Client: What are the two sequences?

Consultant: The target is the HTH-type transcriptional regulator BetI from Pseudomonadota: MGRKNIKLIRKQELIQASITAIYRHGFADLTVNQIAQDAETSTGSIHYYFGGKEALLEATMRHLLSRLHDAAVSRLSGLSQPTERLEAVVLANFDETFMSIETCRVWTQFWAYAPYHQGLSRLQKLNKARVRSNLAAELKQLFPEQSVNAMVGAVQAFMDGVWVQAAQSQHEPDLVHIQERAREFLAHSLSLRAITAE

The starting binder is an antibody Fv: VH: DVQLQESGPSLVKPSQTLSLTCSVTGDSVTSRAWSWIRKFPGNRLEYMGYVNKYDIILYNPSLKSRISITRDTSKNQYYLDLNSVTTEDTATYYCANTMGTYWGQGTLVTVSA VL: DIVLTQSPATLSVTPGNSVSLSCRASQSVFEDLHWYQQKSHESPRLLIKFATKLVSGIPSRFSGSGSGTDFTLSINSVETEDFGMYFCQQGFDADRTFGGGTKLEIK

In silico complex, binder last:
């Protein structure tokens, strides 16, 4: 517990400092010195614990993916109805334990950076596949088979659009209003299903 | 201007819990890492632990089973609880930010029957 | 645990002379080594952060050097207000341990 816990604490602090540094300085201007300064430690600790900036950034993205996963698992717990489960998957992206102005700006920068970095690209592909699979599992029970891929795309575009708009705001996202908009979007989509099915 | 002030009892009986409060003014208790440090008779300093701005907490392993550090954002305070004290816990207790640029004035706590 | 060994335990000096205080770490702490002064009845005061960086408001007669395991605090032309205890502290591990201290006293 003692020595292993002390190392884990420092790793967690460096990951949190990376999030803060990306939020404050942006990805283009990010330096190992800025991360170390926010963590109140030396640049040597980044090299020691992670091997360098790129490995720390991969660990940071993995940490954010883990937070999203935990929110989804929590909101899905105890739910069996497809409409409730679909709502849970969508609302996990707007969960109070995950979404903040800080994570919105950091996450959207990872989106932009990932195509140019092999480790981040792999993590982004994994996340995208996981989100699509979660959505498709519920949408298959609610829409005709030929409509499922289009609906997955539409729901994912809605969620991404909310995150982009929140990242450009000067204020913390209003999670109550965002979640209500998400519920309204899903309710409208289900109403259109009924109309088009006749 | 950041200021720290310790408050709590100056005398605690063995086996009881030592509870101290640090009041922070001029900064938020959530904006930095905040520490507890103690100085024993004989001028030895011991780092006890901290809570950082991400709610990550470190306890000195020698104190881990006895120490708790918490904070209250509404009062802008953070706290030390040290359980099952003995006369060896007699010391001057300080609150400080973890980088050590701001310190409270210290409070002497004597543990005696 | 990272152990910081300070030497000498006591250093007697005549005001006006220069001194060096030593801090040795049991393993590398890189540059994550900080120096404090504590006078009687006062709280500790940070003098040097990250081995070599003089803290704002600290007299320029104080300086720090070293990295890794061997660190030195130097006081150029000691003044009477400099007498007291000096401690090193490592910030590399989260437990942030202190050295045992050096007492600087008048000769």

Client: Where is the site?

Consultant: It is mostly helical, spanning target Arg3 to Arg24 and Asp38 to Tyr49. VH meets Ile9, Glu13, Gln16 and Glu40, while VL meets Arg3, Arg10 and Thr41 to Tyr49. Numbering runs sequentially along each chain. All structures and outcomes here are computed, not measured. Each variant is compared with the parent, the best design so far.

Client: What about VH asparagine 52 to serine, with VL glycine 91 to serine and phenylalanine 92 to leucine?

Consultant: Predicted binding is about unchanged, so the parent stays. Hydrogen bonds from VH 52 to target Glu13 and from the VL 91 and 92 backbone to Arg10 disappear. Leu92 still packs against target Ser45 and Tyr48 and adds a backbone bond to Tyr49, which may compensate.

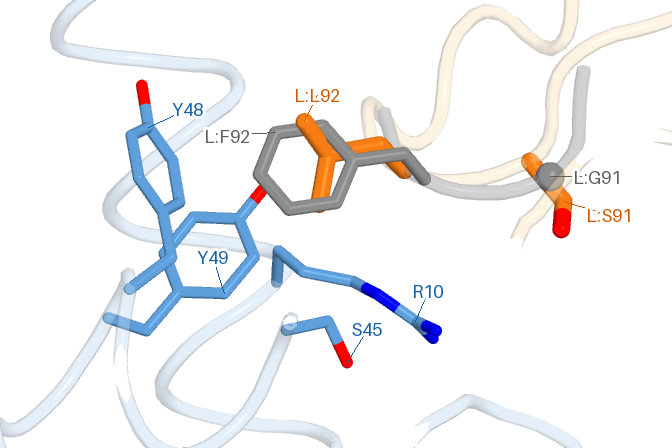
VL glycine 91 to serine and phenylalanine 92 to leucine near target Arg10, Ser45, Tyr48 and Tyr49, with old side chains gray, new ones orange and target residues blue. These views use one predicted model apiece and draw its polar contacts as dashes; the description keeps to bonds found in a majority of the models.

Client: And VH asparagine 52 to histidine alone?

Consultant: This is predicted to diminish binding. Histidine rests against target Glu13 without asparagine's hydrogen bond, and VL loses bonds to target Ser42 and Tyr49. Serine also gives up the Glu13 bond, so the ring's bulk may be the trouble.

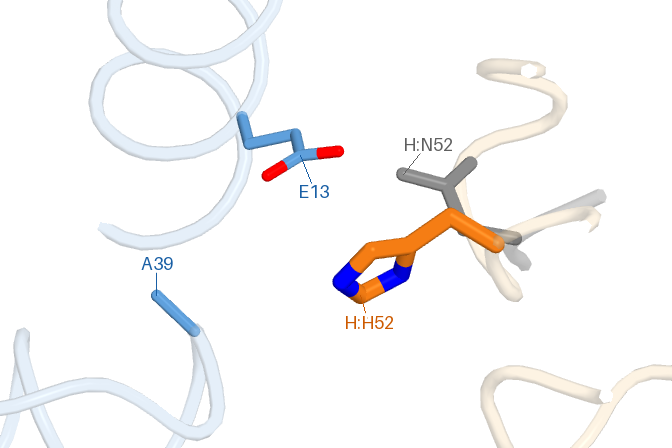
VH asparagine 52 to histidine beside target Glu13 and Ala39.

Client: What does VL aspartate 95 to asparagine do?

Consultant: It is predicted to boost binding and becomes the parent. Both side chains lie against target Ile6, where a neutral amide plausibly fits better than a charge. Nearby, VL Asp93 trades its Ile6 and Tyr49 contacts for a backbone hydrogen bond to Arg10.

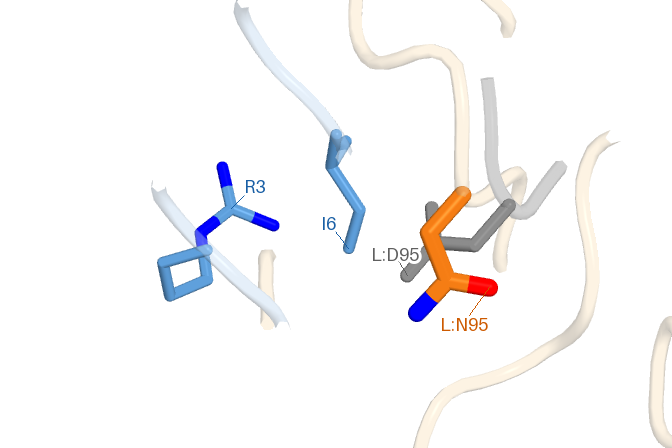
VL aspartate 95 to asparagine near target Arg3 and Ile6.

Client: Suppose we combine VH tyrosine 50 to glutamate with VL phenylalanine 92 to leucine, aspartate 93 to serine and alanine 94 to valine?

Consultant: Expect a much weaker binder. VH Tyr50's hydrogen bond and packing with target Glu13 give way to two neighboring negative charges, and VL Ser93 cannot keep the salt bridge to target Arg3. Either could be costly. Leu92 retains its packing, while Val94 shifts from target Ile9 to Ile6.

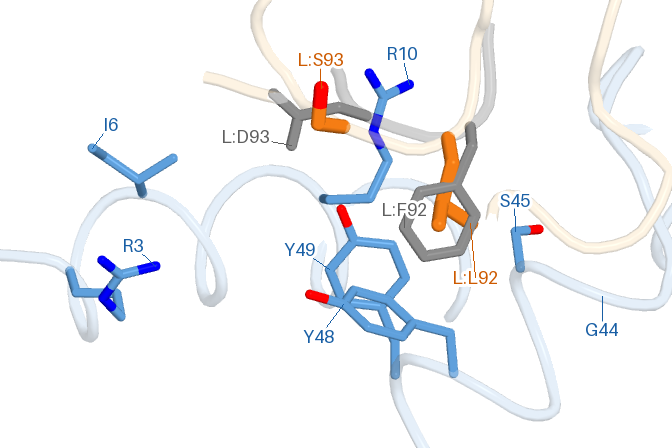
VL phenylalanine 92 to leucine and aspartate 93 to serine near target Arg3, Arg10 and Tyr48.

Client: How about VH tyrosine 54 to histidine, with VL phenylalanine 92 to leucine and aspartate 93 to glutamate?

Consultant: This variant is expected to be a stronger binder, and all three replacements carry forward. VH His54 stays against target Gln16 and adds a hydrogen bond to Asp38, which also gains a salt bridge from VH Lys53. VL Glu93 preserves the bridge to target Arg3, Leu92 adds a backbone bond to Tyr49, and VL Gln27 bonds to Tyr48. The Asp38 contacts may matter, but no replacement is isolated.

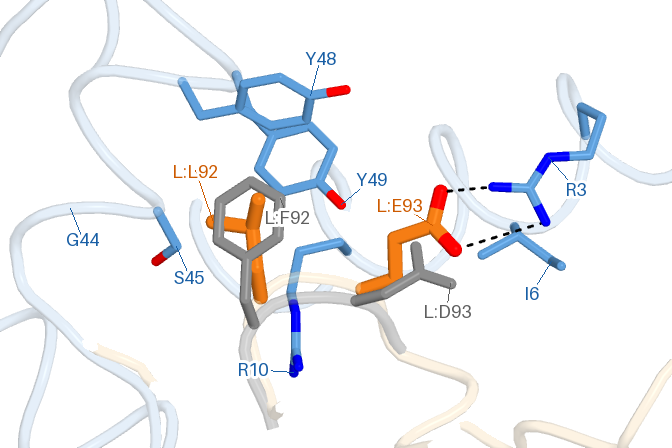
VL phenylalanine 92 to leucine and aspartate 93 to glutamate near target Arg3, Tyr48 and Tyr49.

Client: And VH histidine 54 to leucine and isoleucine 57 to alanine, with VL leucine 92 to valine?

Consultant: Together they are predicted to diminish binding sharply. VH Leu54 cannot hydrogen bond to target Asp38 and only grazes Gln16. VL Val92 keeps its backbone bonds but seems too short to pack against target Ser45 and Tyr48. VH 57 has little contact to lose.

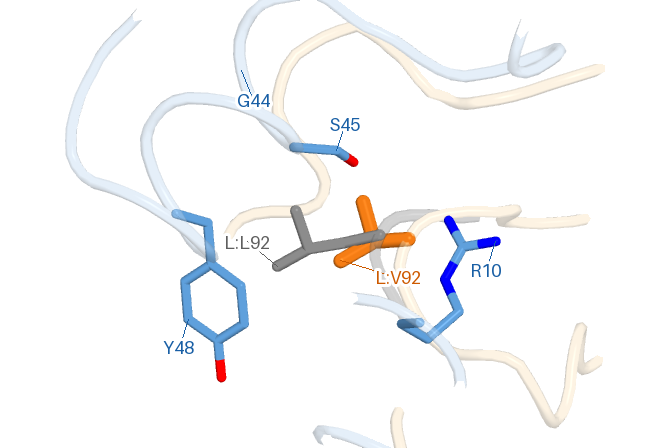
VL leucine 92 to valine near target Arg10, Ser45 and Tyr48.

Client: What about VH leucine 58 to alanine by itself?

Consultant: Binding is predicted to hold level, and the parent stays. Alanine still packs against target Ile9, so the longer side chain appears dispensable.

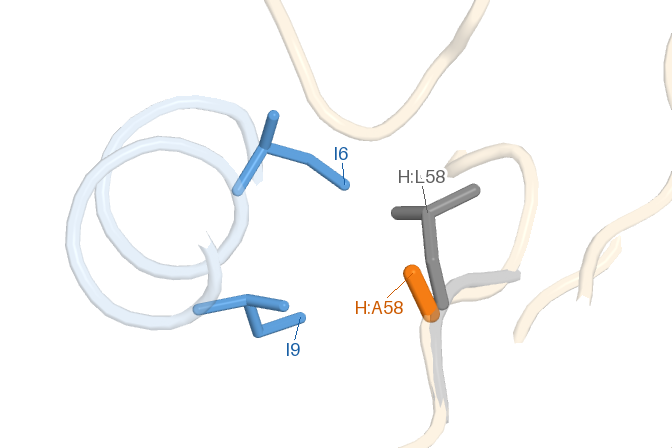
VH leucine 58 to alanine near target Ile6 and Ile9.

Client: What follows from VH arginine 32 to serine, tyrosine 50 to isoleucine and asparagine 52 to aspartate, plus VL leucine 92 to isoleucine?

Consultant: A far weaker binder is expected. The complex cannot be placed reliably, so there are no new contacts to read. Chemically, VH Ile50 lacks the hydroxyl that bonds to target Glu13, and Asp52 could repel that same acid, but this is conjecture.

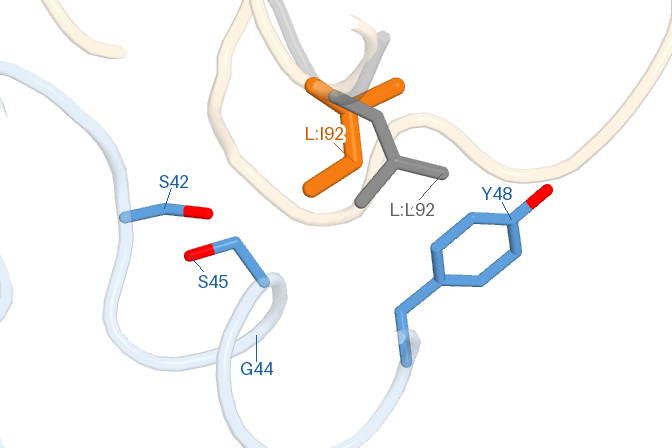
VL leucine 92 to isoleucine near target Ser42, Gly44, Ser45 and Tyr48.

Client: And VH isoleucine 56 to valine, with VL leucine 92 to arginine and glutamate 93 to glutamine?

Consultant: These are predicted to diminish binding greatly. Neutral VL Gln93 loses the salt bridge to target Arg3, while VL Arg92 drops the Ser45 and Tyr49 contacts and brings positive charge near Arg10. VH Val56 leaves target Gln12 and Glu13 for Ile9, and VH His54 loses its bond to Asp38.

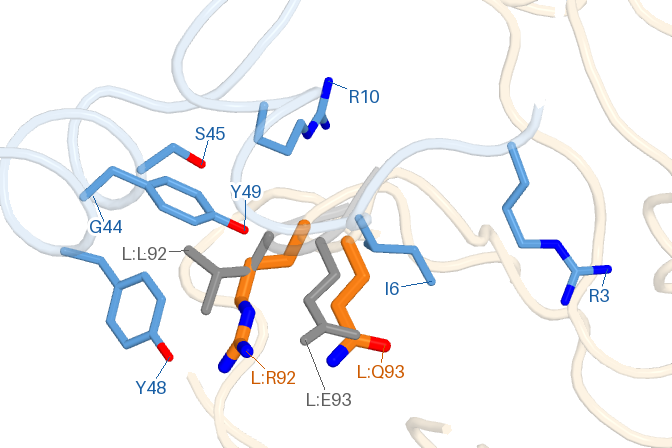
VL leucine 92 to arginine and glutamate 93 to glutamine near target Arg3, Arg10 and Tyr48.

Client: What does VH aspartate 55 to glycine do?

Consultant: It makes little predicted difference, so the parent stands. Neither residue touches the target consistently, though neighboring VH His54 now packs against target Thr20.

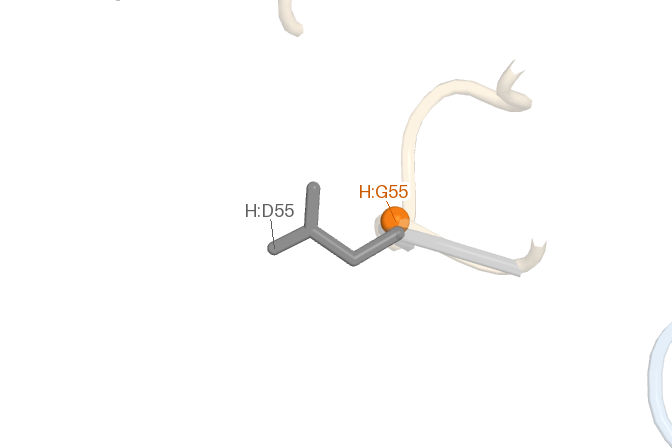
VH aspartate 55 to glycine, with no target residue close enough to draw.

Client: How about VH alanine 33 to lysine and isoleucine 57 to valine, with VL phenylalanine 30 to histidine and leucine 92 to phenylalanine?

Consultant: The variant is expected to be a weaker binder. VH Lys33 gains a salt bridge to target Glu13 but sits near positive Arg10. VL His30 loses the packing against target Gly44, His47 and Tyr48, and VL Phe92 gives up Ser45 and Tyr49. Those losses may outweigh the new bridge.

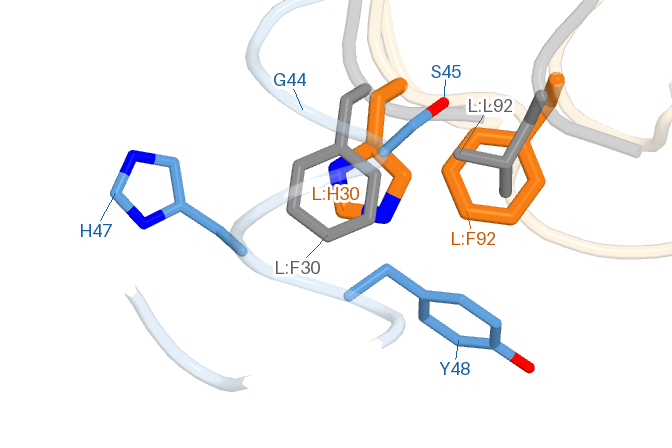
VL phenylalanine 30 to histidine and leucine 92 to phenylalanine near target Gly44, Ser45, His47 and Tyr48.

Client: And VH tyrosine 50 to phenylalanine, with VL aspartate 32 to asparagine, leucine 92 to methionine and alanine 94 to valine?

Consultant: This set is predicted to diminish binding. VH Phe50 still packs against target Glu13 but has no hydroxyl to bond with it. VL Asn32 preserves the hydrogen bonds to target Thr41 and Ser42, while Met92 loses Ser45 and Tyr49. VL Val94 adds packing against target Ile6, Ile9 and Arg10, apparently too little to compensate.

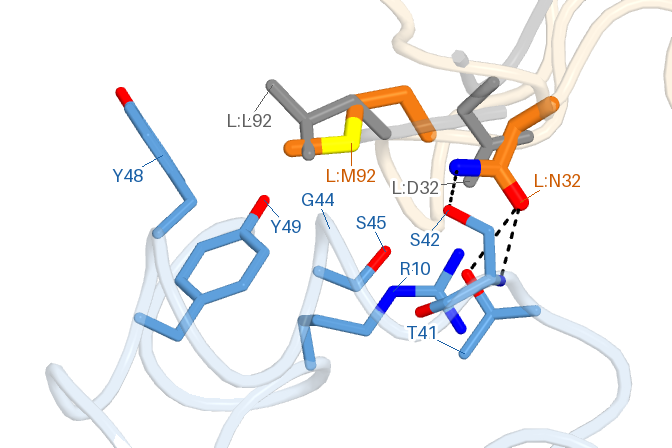
VL aspartate 32 to asparagine and leucine 92 to methionine near target Thr41, Ser42, Ser45 and Tyr48.

Client: What about four in VH: alanine 33 to glycine, aspartate 55 to glycine, leucine 58 to alanine and tyrosine 59 to asparagine?

Consultant: They are predicted to boost binding, giving a new parent. VH Gly33 keeps the backbone bond to target Glu40, Ala58 stays against Ile9, and Asn59 just brushes Ile6. VL Gly91 gains a backbone bond to target Thr41, while Leu92 loses its bond to Tyr49. The replacements at 55 and 58 are neutral alone, so 33, 59 or the combination may be responsible. The contacts do not settle it.

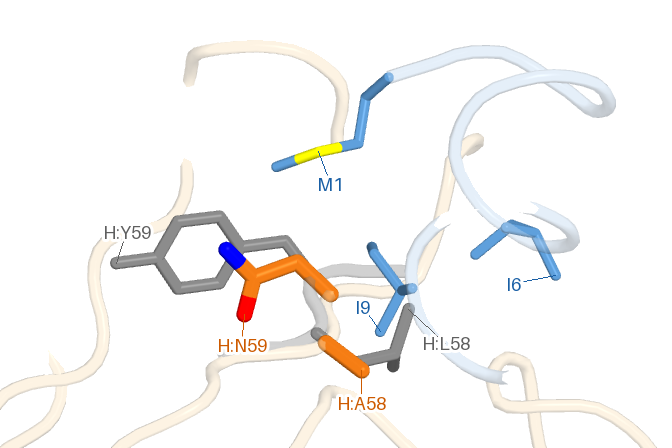
VH leucine 58 to alanine and tyrosine 59 to asparagine near target Met1, Ile6 and Ile9.

Client: And VH glycine 33 to aspartate and asparagine 52 to serine, with VL phenylalanine 30 to isoleucine?

Consultant: Here a weaker binder is expected. VH Asp33 loses the backbone bond to target Glu40 and sets acid against acid, a likely penalty. VH Ser52, like the asparagine in this parent, hardly reaches target Glu13. VL Ile30 still packs against target Gly44 and Tyr48, though VL Gln27 loses its bond to Tyr48.

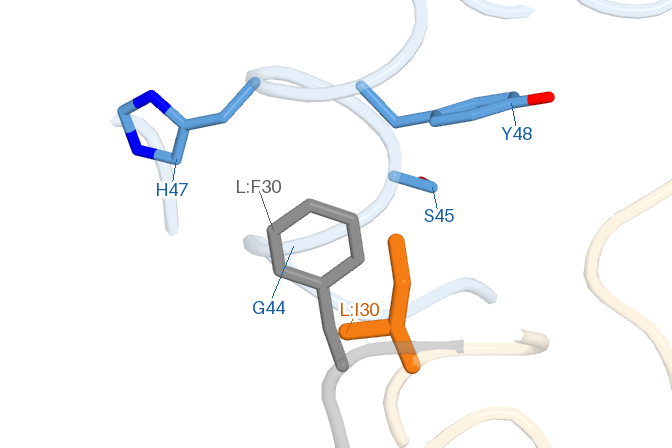
VL phenylalanine 30 to isoleucine near target Gly44, Ser45, His47 and Tyr48.

Client: Which design is best overall?

Consultant: The one carrying VH Gly33, His54, Gly55, Ala58 and Asn59 with VL Leu92, Glu93 and Asn95. It is expected to be a far stronger binder than the start, with a confidently modelled interface: VH: DVQLQESGPSLVKPSQTLSLTCSVTGDSVTSRGWSWIRKFPGNRLEYMGYVNKHGIIANNPSLKSRISITRDTSKNQYYLDLNSVTTEDTATYYCANTMGTYWGQGTLVTVSA VL: DIVLTQSPATLSVTPGNSVSLSCRASQSVFEDLHWYQQKSHESPRLLIKFATKLVSGIPSRFSGSGSGTDFTLSINSVETEDFGMYFCQQGLEANRTFGGGTKLEIK

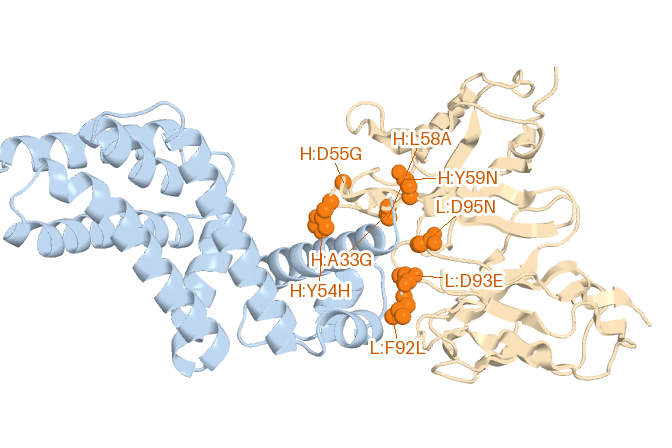
The final complex, with the target pale blue, the binder pale orange and side chains that differ from the start as orange spheres.

Client: So what does this target want from a binder?

Consultant: In VL, the predictions favor an acid at 93 for target Arg3, a neutral amide at 95 against Ile6, and phenylalanine at 30 with leucine at 92 around Tyr48. They retain Asp32's hydrogen bonds to target Thr41 and Ser42, and backbone bonds from 91 to 93 to Arg10. In VH, they favor tyrosine at 50 for target Glu13, Lys53 and His54 for Asp38, and a small residue at 33 beside Glu40, while 55 and 58 can shrink.

They disfavor acids facing target Glu13 or Glu40, histidine at VH 52, an uncharged VL 93, and valine, isoleucine or arginine at VL 92. Most of these preferences come from combined replacements, so the part each plays remains an inference.